Side-chain changes in an antibody Fv against a bacterial anti-sigma factor antagonist

The starting design is an antibody Fv modelled against a largely helical face of a bacterial anti-sigma factor antagonist. All structures and outcomes here come from computation, and none from measurement.

Target sequence: MELYIETRTKNQAYIIDVQGEVDLYSSPTMREYILKTLRQQHPPLLIIELSRVNYMDSSGIATLVEGLQLANEYHIKFRLVGLSPIVLEVFQLARLERVFAIFKTEEEALKDD

Starting design: VH: QVQLQESGPGLVKPSETLSLTCTVSGFSLDGDEYHWVRQAPGKGLEWLGVIAPFRYILYNTPFTSRLTISVDTSKNQFSLKLSSVTAADTAVYYCARESDEALQHWGQGTLVTVSS VL: EIVLTQSPDFQSVTPKEKVTITCRASQSVSNYLHWYQQKPDQSPKLLIKHASTLESGIPSRFSGSGSGTDFTLTINSLEAEDAATYYCQQDKQLPLTFGQGTKLEIK

Predicted complex (target, then binder):
């Protein structure tokens, strides 16, 4: 299963669009995009758009946690958008809802608080 | 019945690494979340980090560069290492188990003093 | 980070009186607010979870209420053994944060 990733900007936020399956083989690619954005672009907000991700395992979750930890160190807001019902269930079983700021839509994730 | 017990040196020199181990009895470590919390003498409680074995590890932001939490499931233990300590790291260190979105089980705590 | 502010910091109380301790969160924590008791030289002990659920083995004179940002711990008819420091704690978001504590002493 191929992982497809695009980056874009909106309202000073960086948005990483992820499509496909995030597993042991593909998660290094997502990791590279996340860490590069945090280290090089240093945006005030990074959004990981996951609405087209239909599978994620523990390697994908670990990658997202690593990204969150680095974002917190840099004082960058880190937000997740569009978790599918299947992926959301995995997050809930792992008690990750309190770890991440999770939104249904990109518009909601872009709102300033 | 779940019981937690902290162990490790009570005295650590400045700039060295504080190392503690929490031994858990009554349950396997899998499936639960295990925390380190500290309390400086006469002060309040400060959360250090959490390990959910095989799922995630997260540290409180001020400690990200100095703190390592790890697990040894064969010994039913999880551990804390805090590098480059100063007198500000003198505290009672607690391990705690989270089983229902609360810190239900606590160890009795161990005082670690950072002094030359 | 969610800041929890308790009130009062200290209270000297007479046995059998009703005691109320408040906890205010800097943003909503829904019902993800828990209360702990810590006696001198002891570890914290869970009293109340999810704002109002009494932990097994805790006397019924303890109760909790509130949601969102304003929470209350109540001790109906204080006993001498209740002299301790009380902490609120939220786990709506990481990092977990604690209130500064409320120390109760017996008059």
């Amino acid at each position: 299963m191929e992982l497809y990733i695009e980056t874009r900007t909106k309202n000073q936020a960086y948005i990483i669009d992820v499509q496909g399956e995030v597993d042991l083989y593909s998660s290094p690619t997502m990791r590279e995009y996340i860490l590069k954005t945090l280290r090089q672009q240093h945006p005030p907000l990074l959004i990981i758009e996951l609405s087209r991700v239909n599978y994620m395992d523990s390697s994908g979750i670990a990658t997202l946690v690593e990204g969150l930890q680095l974002a917190n160190e840099y004082h960058i807001k880190f937000r997740l958008v569009g978790l599918s019902p299947i992926v959301l269930e995995v997050f809930q079983l792992a008690r990750l809802e309190r770890v991440f700021a999770i939104f249904k839509t990109e518009e909601e994730a872009l709102k300033d608080d | 019945q779940v019981q937690l017990q902290e162990s490790g040196p009570g005295l650590v020199k400045p700039s060295e690494t504080l190392s503690l181990t929490c031994t858990v009895s009554g349950f396997s470590l899998d499936g639960d979340e295990y925390h380190w919390v500290r309390q400086a003498p006469g002060k309040g409680l400060e959360w250090l980090g959490v390990i959910a074995p095989f799922r995630y590890i997260l540290y409180n932001t001020p400690f990200t560069s100095r703190l390592t939490i790890s697990v040894d499931t064969s010994k039913n233990q999880f551990s804390l290492k805090l590098s480059s300590v100063t007198a500000a790291d003198t505290a009672v260190y607690y391990c705690a188990r989270e089983s229902d979105e609360a810190l239900q089980h606590w160890g009795q705590g161990t005082l670690v003093t950072v002094s030359s | 980070e969610i800041v929890l502010t308790q009130s009062p910091d200290f209270q000297s109380v007479t046995p059998k009186e009703k005691v109320t301790i408040t906890c205010r969160a800097s943003q909503s924590v829904s019902n993800y607010l828990h209360w702990y008791q810590q006696k001198p030289d002891q570890s914290p002990k869970l009293l109340i979870k999810h704002a109002s659920t009494l932990e097994s083995g805790i006397p019924s004179r303890f109760s909790g209420s509130g949601s969102g940002t304003d929470f209350t711990l109540t001790i109906n008819s204080l006993e001498a053994e209740d002299a301790a420091t009380y902490y609120c704690q939220q786990d709506k978001q990481l990092p977990l944060t604690f209130g500064q504590g409320t120390k109760l002493e017996i008059k």

Binder residues carry H: for the heavy chain or L: for the light chain, and target residues have no prefix. Numbering runs sequentially along each chain, without an antibody numbering scheme.

At the start, CDR-H2 covers a mostly hydrophobic patch. H:Y56 rests on V65 and L96, H:L58 lies against L68, Q69 and V99, and H:R55 leans on A94 and hydrogen-bonds to its backbone. Acidic residues meet the target's arginines: H:E33 forms salt bridges with R95 and R98, while H:E98 and L:D91 also pair with R98. L:L94 sits against R98 and V99 and shares a backbone-to-backbone hydrogen bond with R98. This design is the current lead as the steps begin.

Step 1. From what the model says, H:Y56E likely diminishes binding greatly. The CDR-H2 tyrosine covers V65 and L96, and with glutamate there the binder cannot be placed reliably. A short, charged side chain is probably a poor partner for these nonpolar residues. The tyrosine stays.

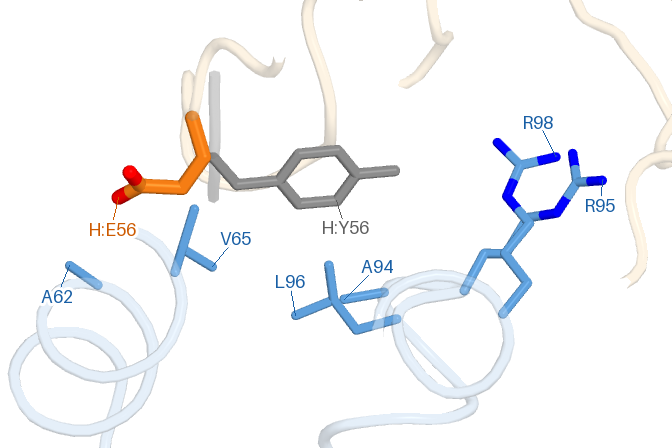
H:Y56E near V65 and L96, with the old side chain in gray, the new one in orange and target residues in blue. Throughout, dashed lines are the polar contacts of just the one model drawn; some don't hold up in repeat predictions, and the text doesn't count them.

Step 2. The predicted affinity of H:S99W shows no real departure from the current lead. Neither the serine nor the much larger tryptophan makes a steady contact with the target, so the added bulk in CDR-H3 seems to go unused. The change is not kept.

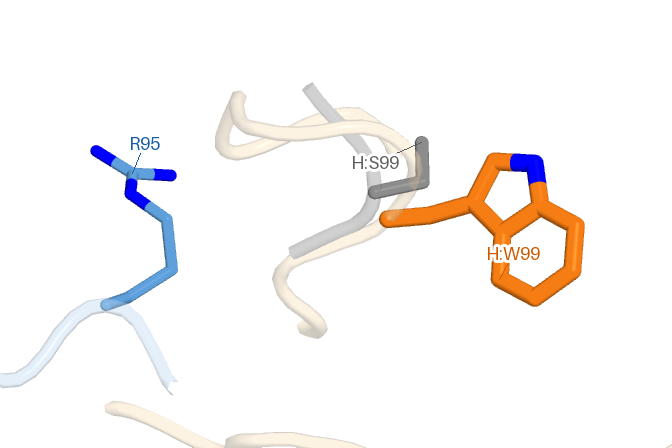
H:S99W shown with target residue R95.

Step 3. Against the current lead, H:L58E likely ties on predicted binding. Where leucine meets L68, Q69 and V99, glutamate only grazes V99. The binder shifts, bringing H:E33 and H:P53 onto A94 and H:F54 onto S58, and losing the hydrogen bonds from H:R55 to A94 and from L:L94 to R98. The gains and losses may cancel, and the lead is unchanged.

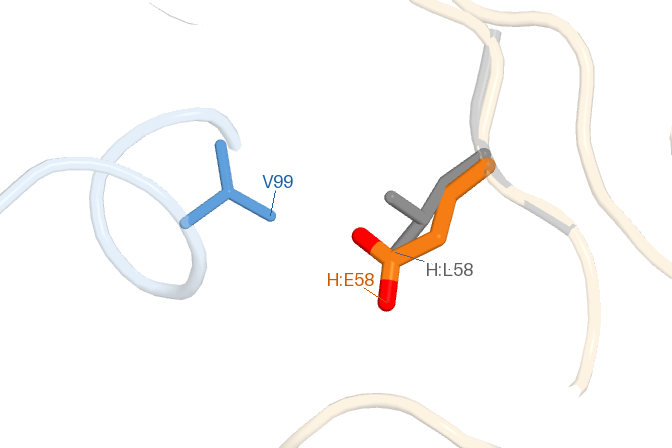
H:L58E beside target V99, with the old binder overlaid on the new pose.

Step 4. Taken on its own, H:R55G appears binding-neutral in the model. Glycine gives up the arginine's packing and hydrogen bond at A94, while neighbouring H:F54 comes into contact with that residue. The arginine looks dispensable, but the change brings no advantage and is dropped.

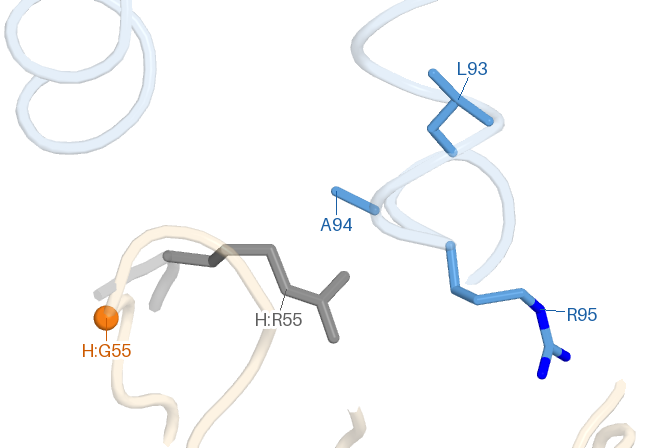
H:R55G with target residues L93, A94 and R95.

Step 5. In the computational screen, L:L94H is predicted to weaken binding sharply. This CDR-L3 leucine lies against R98 and V99, its backbone bonded to that of R98, and the histidine variant has no dependable pose. A flat, polar ring may be unable to replace the aliphatic packing. Leucine is retained.

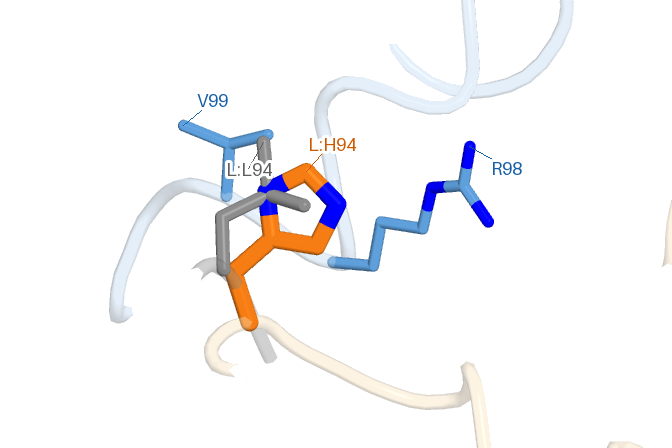
L:L94H with target residues R98 and V99.

Step 6. According to the model, H:R55S likely has little effect on binding. Serine loses the hold on A94, while H:L58 picks up V65 and H:E101 forms a salt bridge with R95. As with glycine, the interface seems able to do without a long side chain here. The starting design remains the lead.

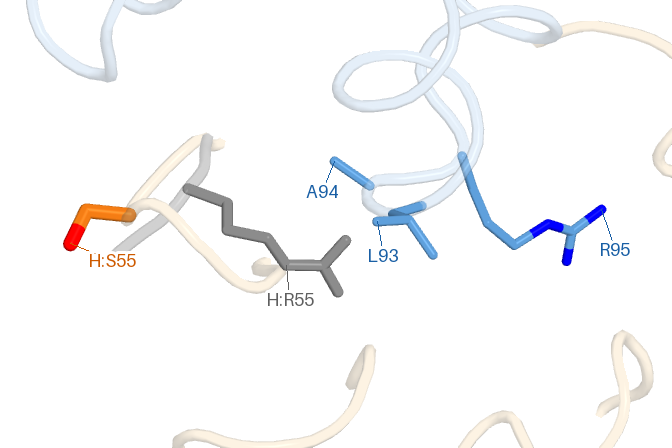
H:R55S alongside the target's L93, A94 and R95.

Step 7. Against the current lead, H:L58G likely wins on predicted binding. The leucine's contacts with L68, Q69 and V99 disappear, and glycine makes no steady ones of its own. The binder shifts so that H:P53 meets A94 and H:F54 meets S58 and I61. It gives up the H:R55 hydrogen bond to A94, along with the L:D91 salt bridge and L:L94 backbone bond to R98.

Removing the side chain plausibly lets CDR-H2 settle differently and engage H:F54. Glutamate also moves the pose, but its bulk or charge near nonpolar residues may offset the benefit. H:L58G is carried forward.

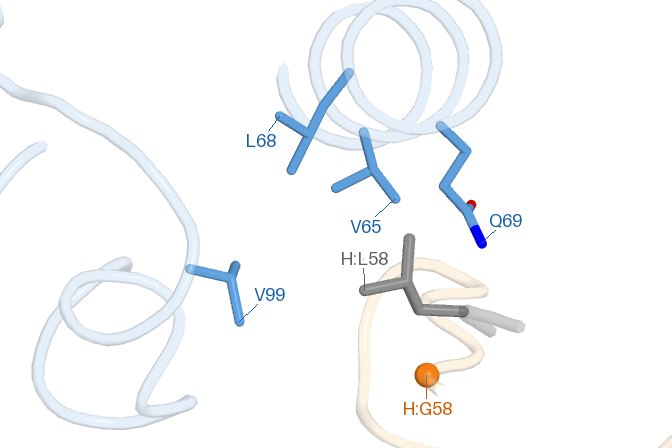
H:L58G with target residues V65, L68, Q69 and V99.

Step 8. By itself, H:P53A appears to favor binding in the model. Proline touches A94, whereas alanine sits against L96. Further along CDR-H2, H:F54 trades V90 and A94 for V65, and H:Y56 reaches L68. H:E33 gains a salt bridge with R98 as H:E98 loses one with R95. Releasing the proline's backbone constraint may help the loop fit its aromatic rings to the target. The current lead now carries H:P53A and H:L58G.

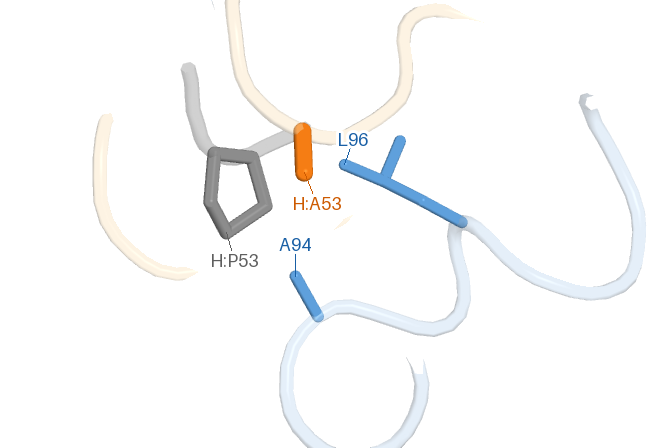
H:P53A near the target's A94 and L96.

Step 9. The screen predicts that H:F54L weakens binding. Phenylalanine spans S58, I61, A62, V65 and L96, and leucine keeps all of these except S58. Both side chains are hydrophobic, which suggests that the ring's reach and flat face matter too. The change is rejected.

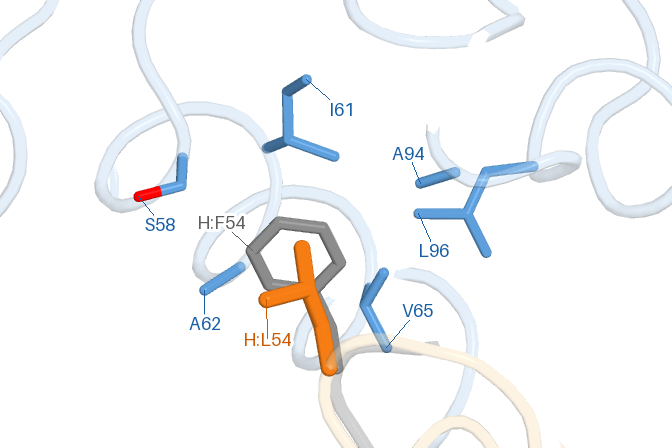
H:F54L among target residues S58, I61, A62, V65 and L96.

Step 10. From what the model says, L:L94Q likely diminishes binding by a large margin. In the current lead the leucine lies against R98. Glutamine touches V99 instead, and a salt bridge gained between H:E98 and R95 does not make up the difference. Together with the histidine result, this suggests that the position needs a nonpolar side chain, perhaps to lie along the aliphatic part of R98. Leucine stays.

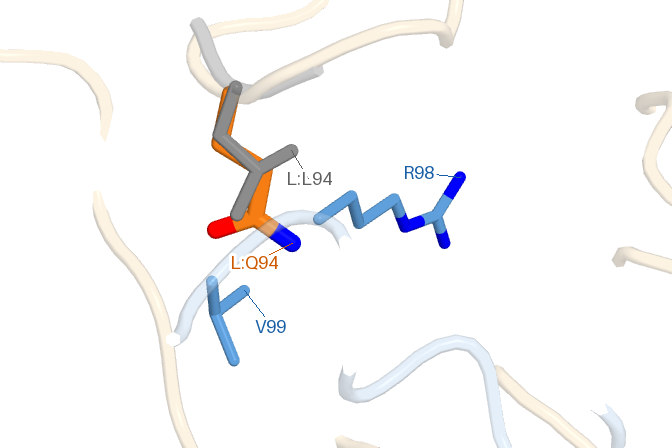
L:L94Q beside the target's R98 and V99.

Step 11. Against the current lead, H:F54I likely loses heavily on predicted binding. Replacing the ring that covers S58, I61, A62, V65 and L96 leaves no trustworthy pose to inspect. Isoleucine, like leucine, lacks the ring's reach, and its branch next to the backbone may make it a still poorer fit. Phenylalanine is retained.

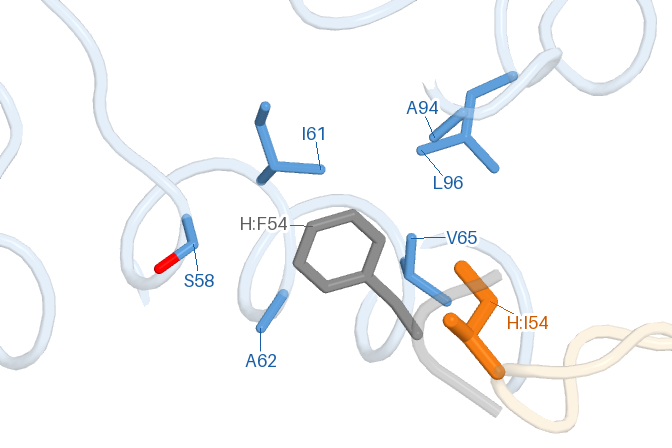
H:F54I with target residues S58, I61, A62, V65 and L96.

Step 12. Taken on its own, H:I57Q appears to disfavor binding in the model. Both side chains merely brush Q69, so the direct contacts do not explain the result. Elsewhere, H:Y56 leaves L68 and L:D91 loses a backbone hydrogen bond to R98, while H:E98 gains a salt bridge with R95. The isoleucine may act indirectly by supporting the shape of CDR-H2, and it stays in the lead.

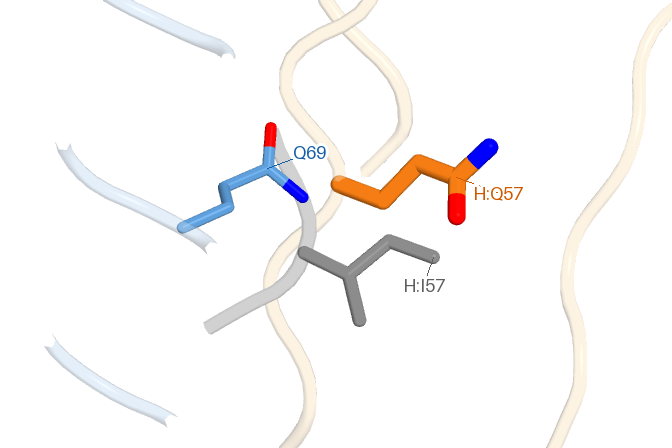
H:I57Q next to target Q69.

Step 13. In the computational screen, H:E33N is predicted to strengthen binding. This CDR-H1 position exchanges a salt bridge with R98 for a hydrogen bond to the backbone of A94. H:F54 gains V90 and leaves A62 and V65, L:L94 adds V99, and L:D91 loses its backbone hydrogen bond to R98.

An amide can donate a hydrogen bond to a backbone carbonyl, which a carboxylate cannot. That may be worth more here than a salt bridge, given the other acidic binder residues near R98. H:E33N joins H:P53A and H:L58G in the current lead.

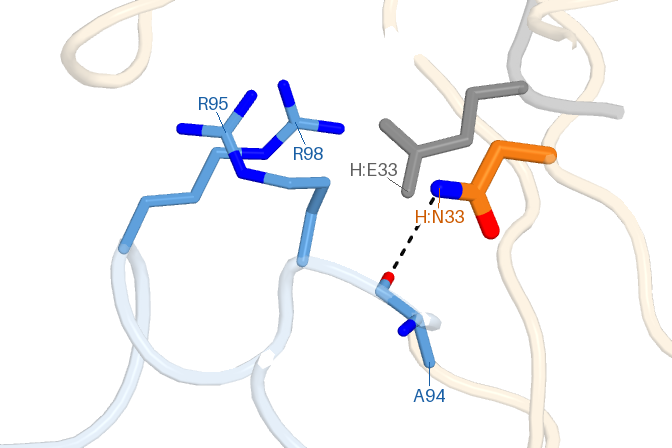
H:E33N with target residues A94, R95 and R98.

Step 14. The model indicates that H:Y56E, tried on this newer lead, likely diminishes binding severely. The tyrosine now lies across V65, L68, Q69 and V99, including the surface once covered by H:L58. Glutamate again yields no reliable pose, consistent with a high cost for putting charge against this patch. The change is discarded.

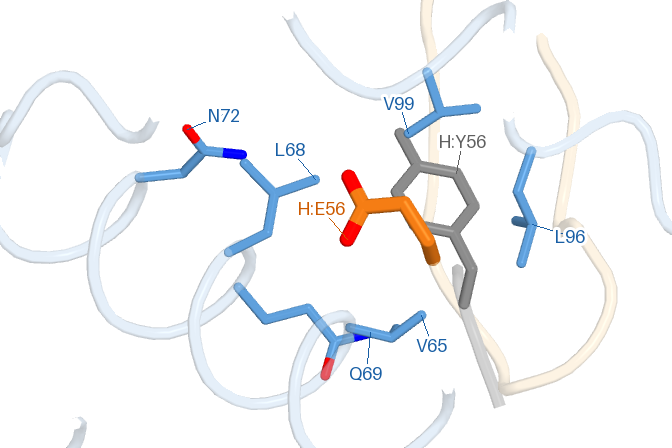
H:Y56E among the target's V65, L68, Q69, L96 and V99.

Step 15. Against the current lead, H:Y56F likely ties on predicted binding. Phenylalanine preserves the contacts with V65, L68, Q69 and V99, so the ring appears to do the work, with little help from the hydroxyl. The lead keeps its tyrosine.

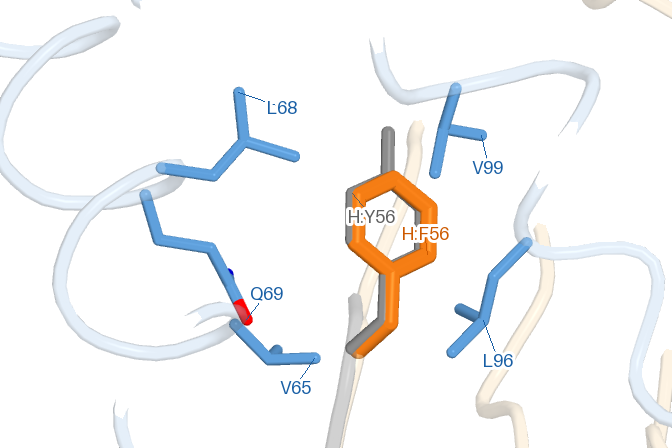
H:Y56F with target residues V65, L68, Q69 and V99.

Step 16. On its own, H:Y56S appears to disfavor binding strongly in the model. Serine has a hydroxyl but is too small to cover the surface formed by V65, L68, Q69 and V99, and the binder's placement becomes uncertain. Since serine is uncharged, loss of the ring may account for much of the glutamate result as well. The lead is unchanged.

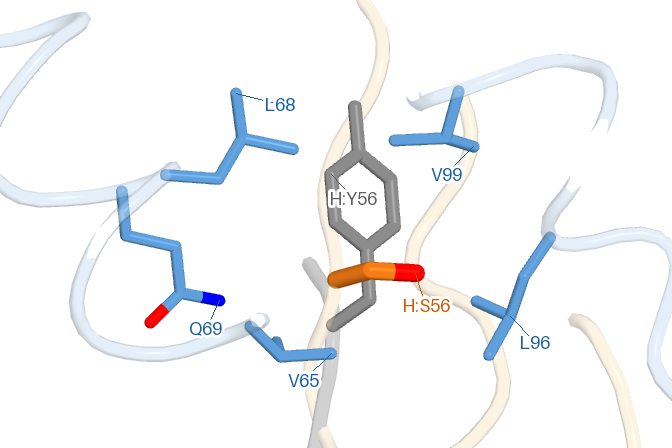
H:Y56S near the target's V65, L68, Q69 and V99.

Step 17. The screen predicts that H:F54L, now in the presence of H:E33N, weakens binding. Phenylalanine here touches S58, I61, V90 and L96. Leucine holds I61 and L96 and adds A62, but misses S58 and V90. The smaller side chain again seems unable to span the site, and it is not kept.

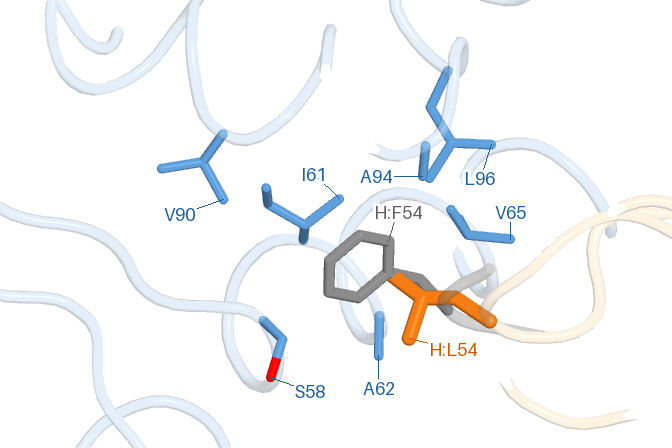
H:F54L with target residues S58, I61, A62, V90 and L96.

Step 18. From what the model says, H:A53R likely enhances binding. In the current lead, alanine only skims A94 and L96, whereas arginine makes a fuller contact with A94. No salt bridge appears, so the gain may come from packing by the long side chain more than from its charge. It also suggests that alanine's advantage over proline has little to do with small size. The change is kept.

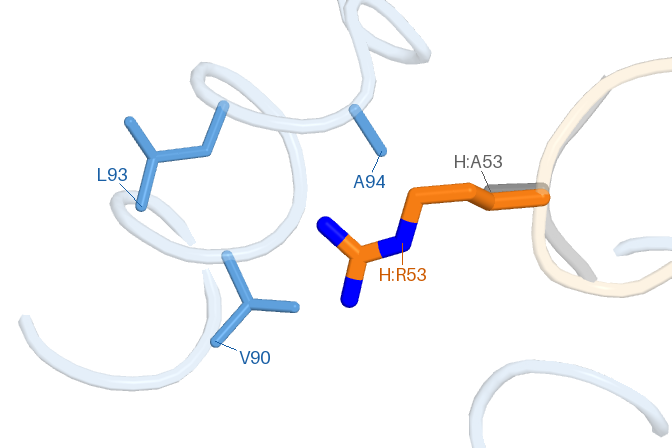
H:A53R with target residues V90, L93 and A94.

The best design overall carries H:E33N, H:P53R (by way of alanine) and H:L58G. It is predicted to bind far better than the start, and its interface is modelled with confidence.

Final design: VH: QVQLQESGPGLVKPSETLSLTCTVSGFSLDGDNYHWVRQAPGKGLEWLGVIARFRYIGYNTPFTSRLTISVDTSKNQFSLKLSSVTAADTAVYYCARESDEALQHWGQGTLVTVSS VL: EIVLTQSPDFQSVTPKEKVTITCRASQSVSNYLHWYQQKPDQSPKLLIKHASTLESGIPSRFSGSGSGTDFTLTINSLEAEDAATYYCQQDKQLPLTFGQGTKLEIK

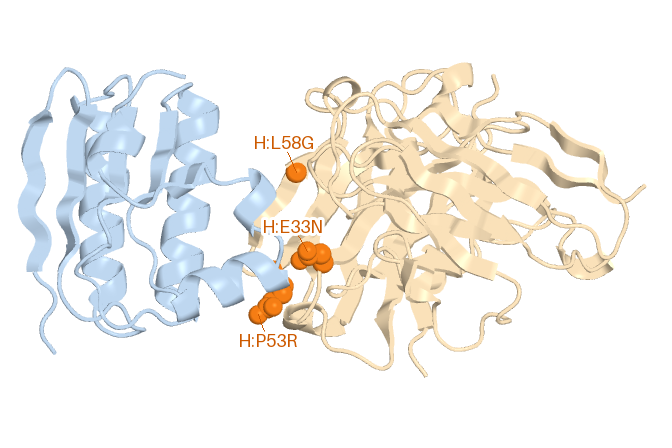
The whole final complex, with the target in pale blue, the binder in pale orange and the side chains that differ from the start as orange spheres.

For this target, the predictions favor aromatic rings in CDR-H2 laid against the hydrophobic helical face. H:F54 spans S58, I61, V90, A94 and L96, and neither leucine nor isoleucine substitutes for it. H:Y56 covers V65, L68, Q69 and V99, where phenylalanine serves about as well. Around these rings, the model prefers glycine at H:58, arginine at H:53 to lie against A94, and asparagine at H:33 to hydrogen-bond to the A94 backbone.

At the target's arginines, the favored design places nonpolar L:L94 against R98 and V99 and pairs H:E98 with R98. L:Y32 rests on R95, and L:D91 forms a salt bridge with R95 and backbone hydrogen bonds to both arginines. H:E98, L:Y32 and L:D91 are never varied, so their importance is inferred from the structure alone.

The predictions see little to gain from shortening H:R55 or enlarging H:S99. They favor avoiding aliphatic replacements at H:54, small or acidic residues at H:56, glutamine in place of H:I57, and polar side chains at L:94.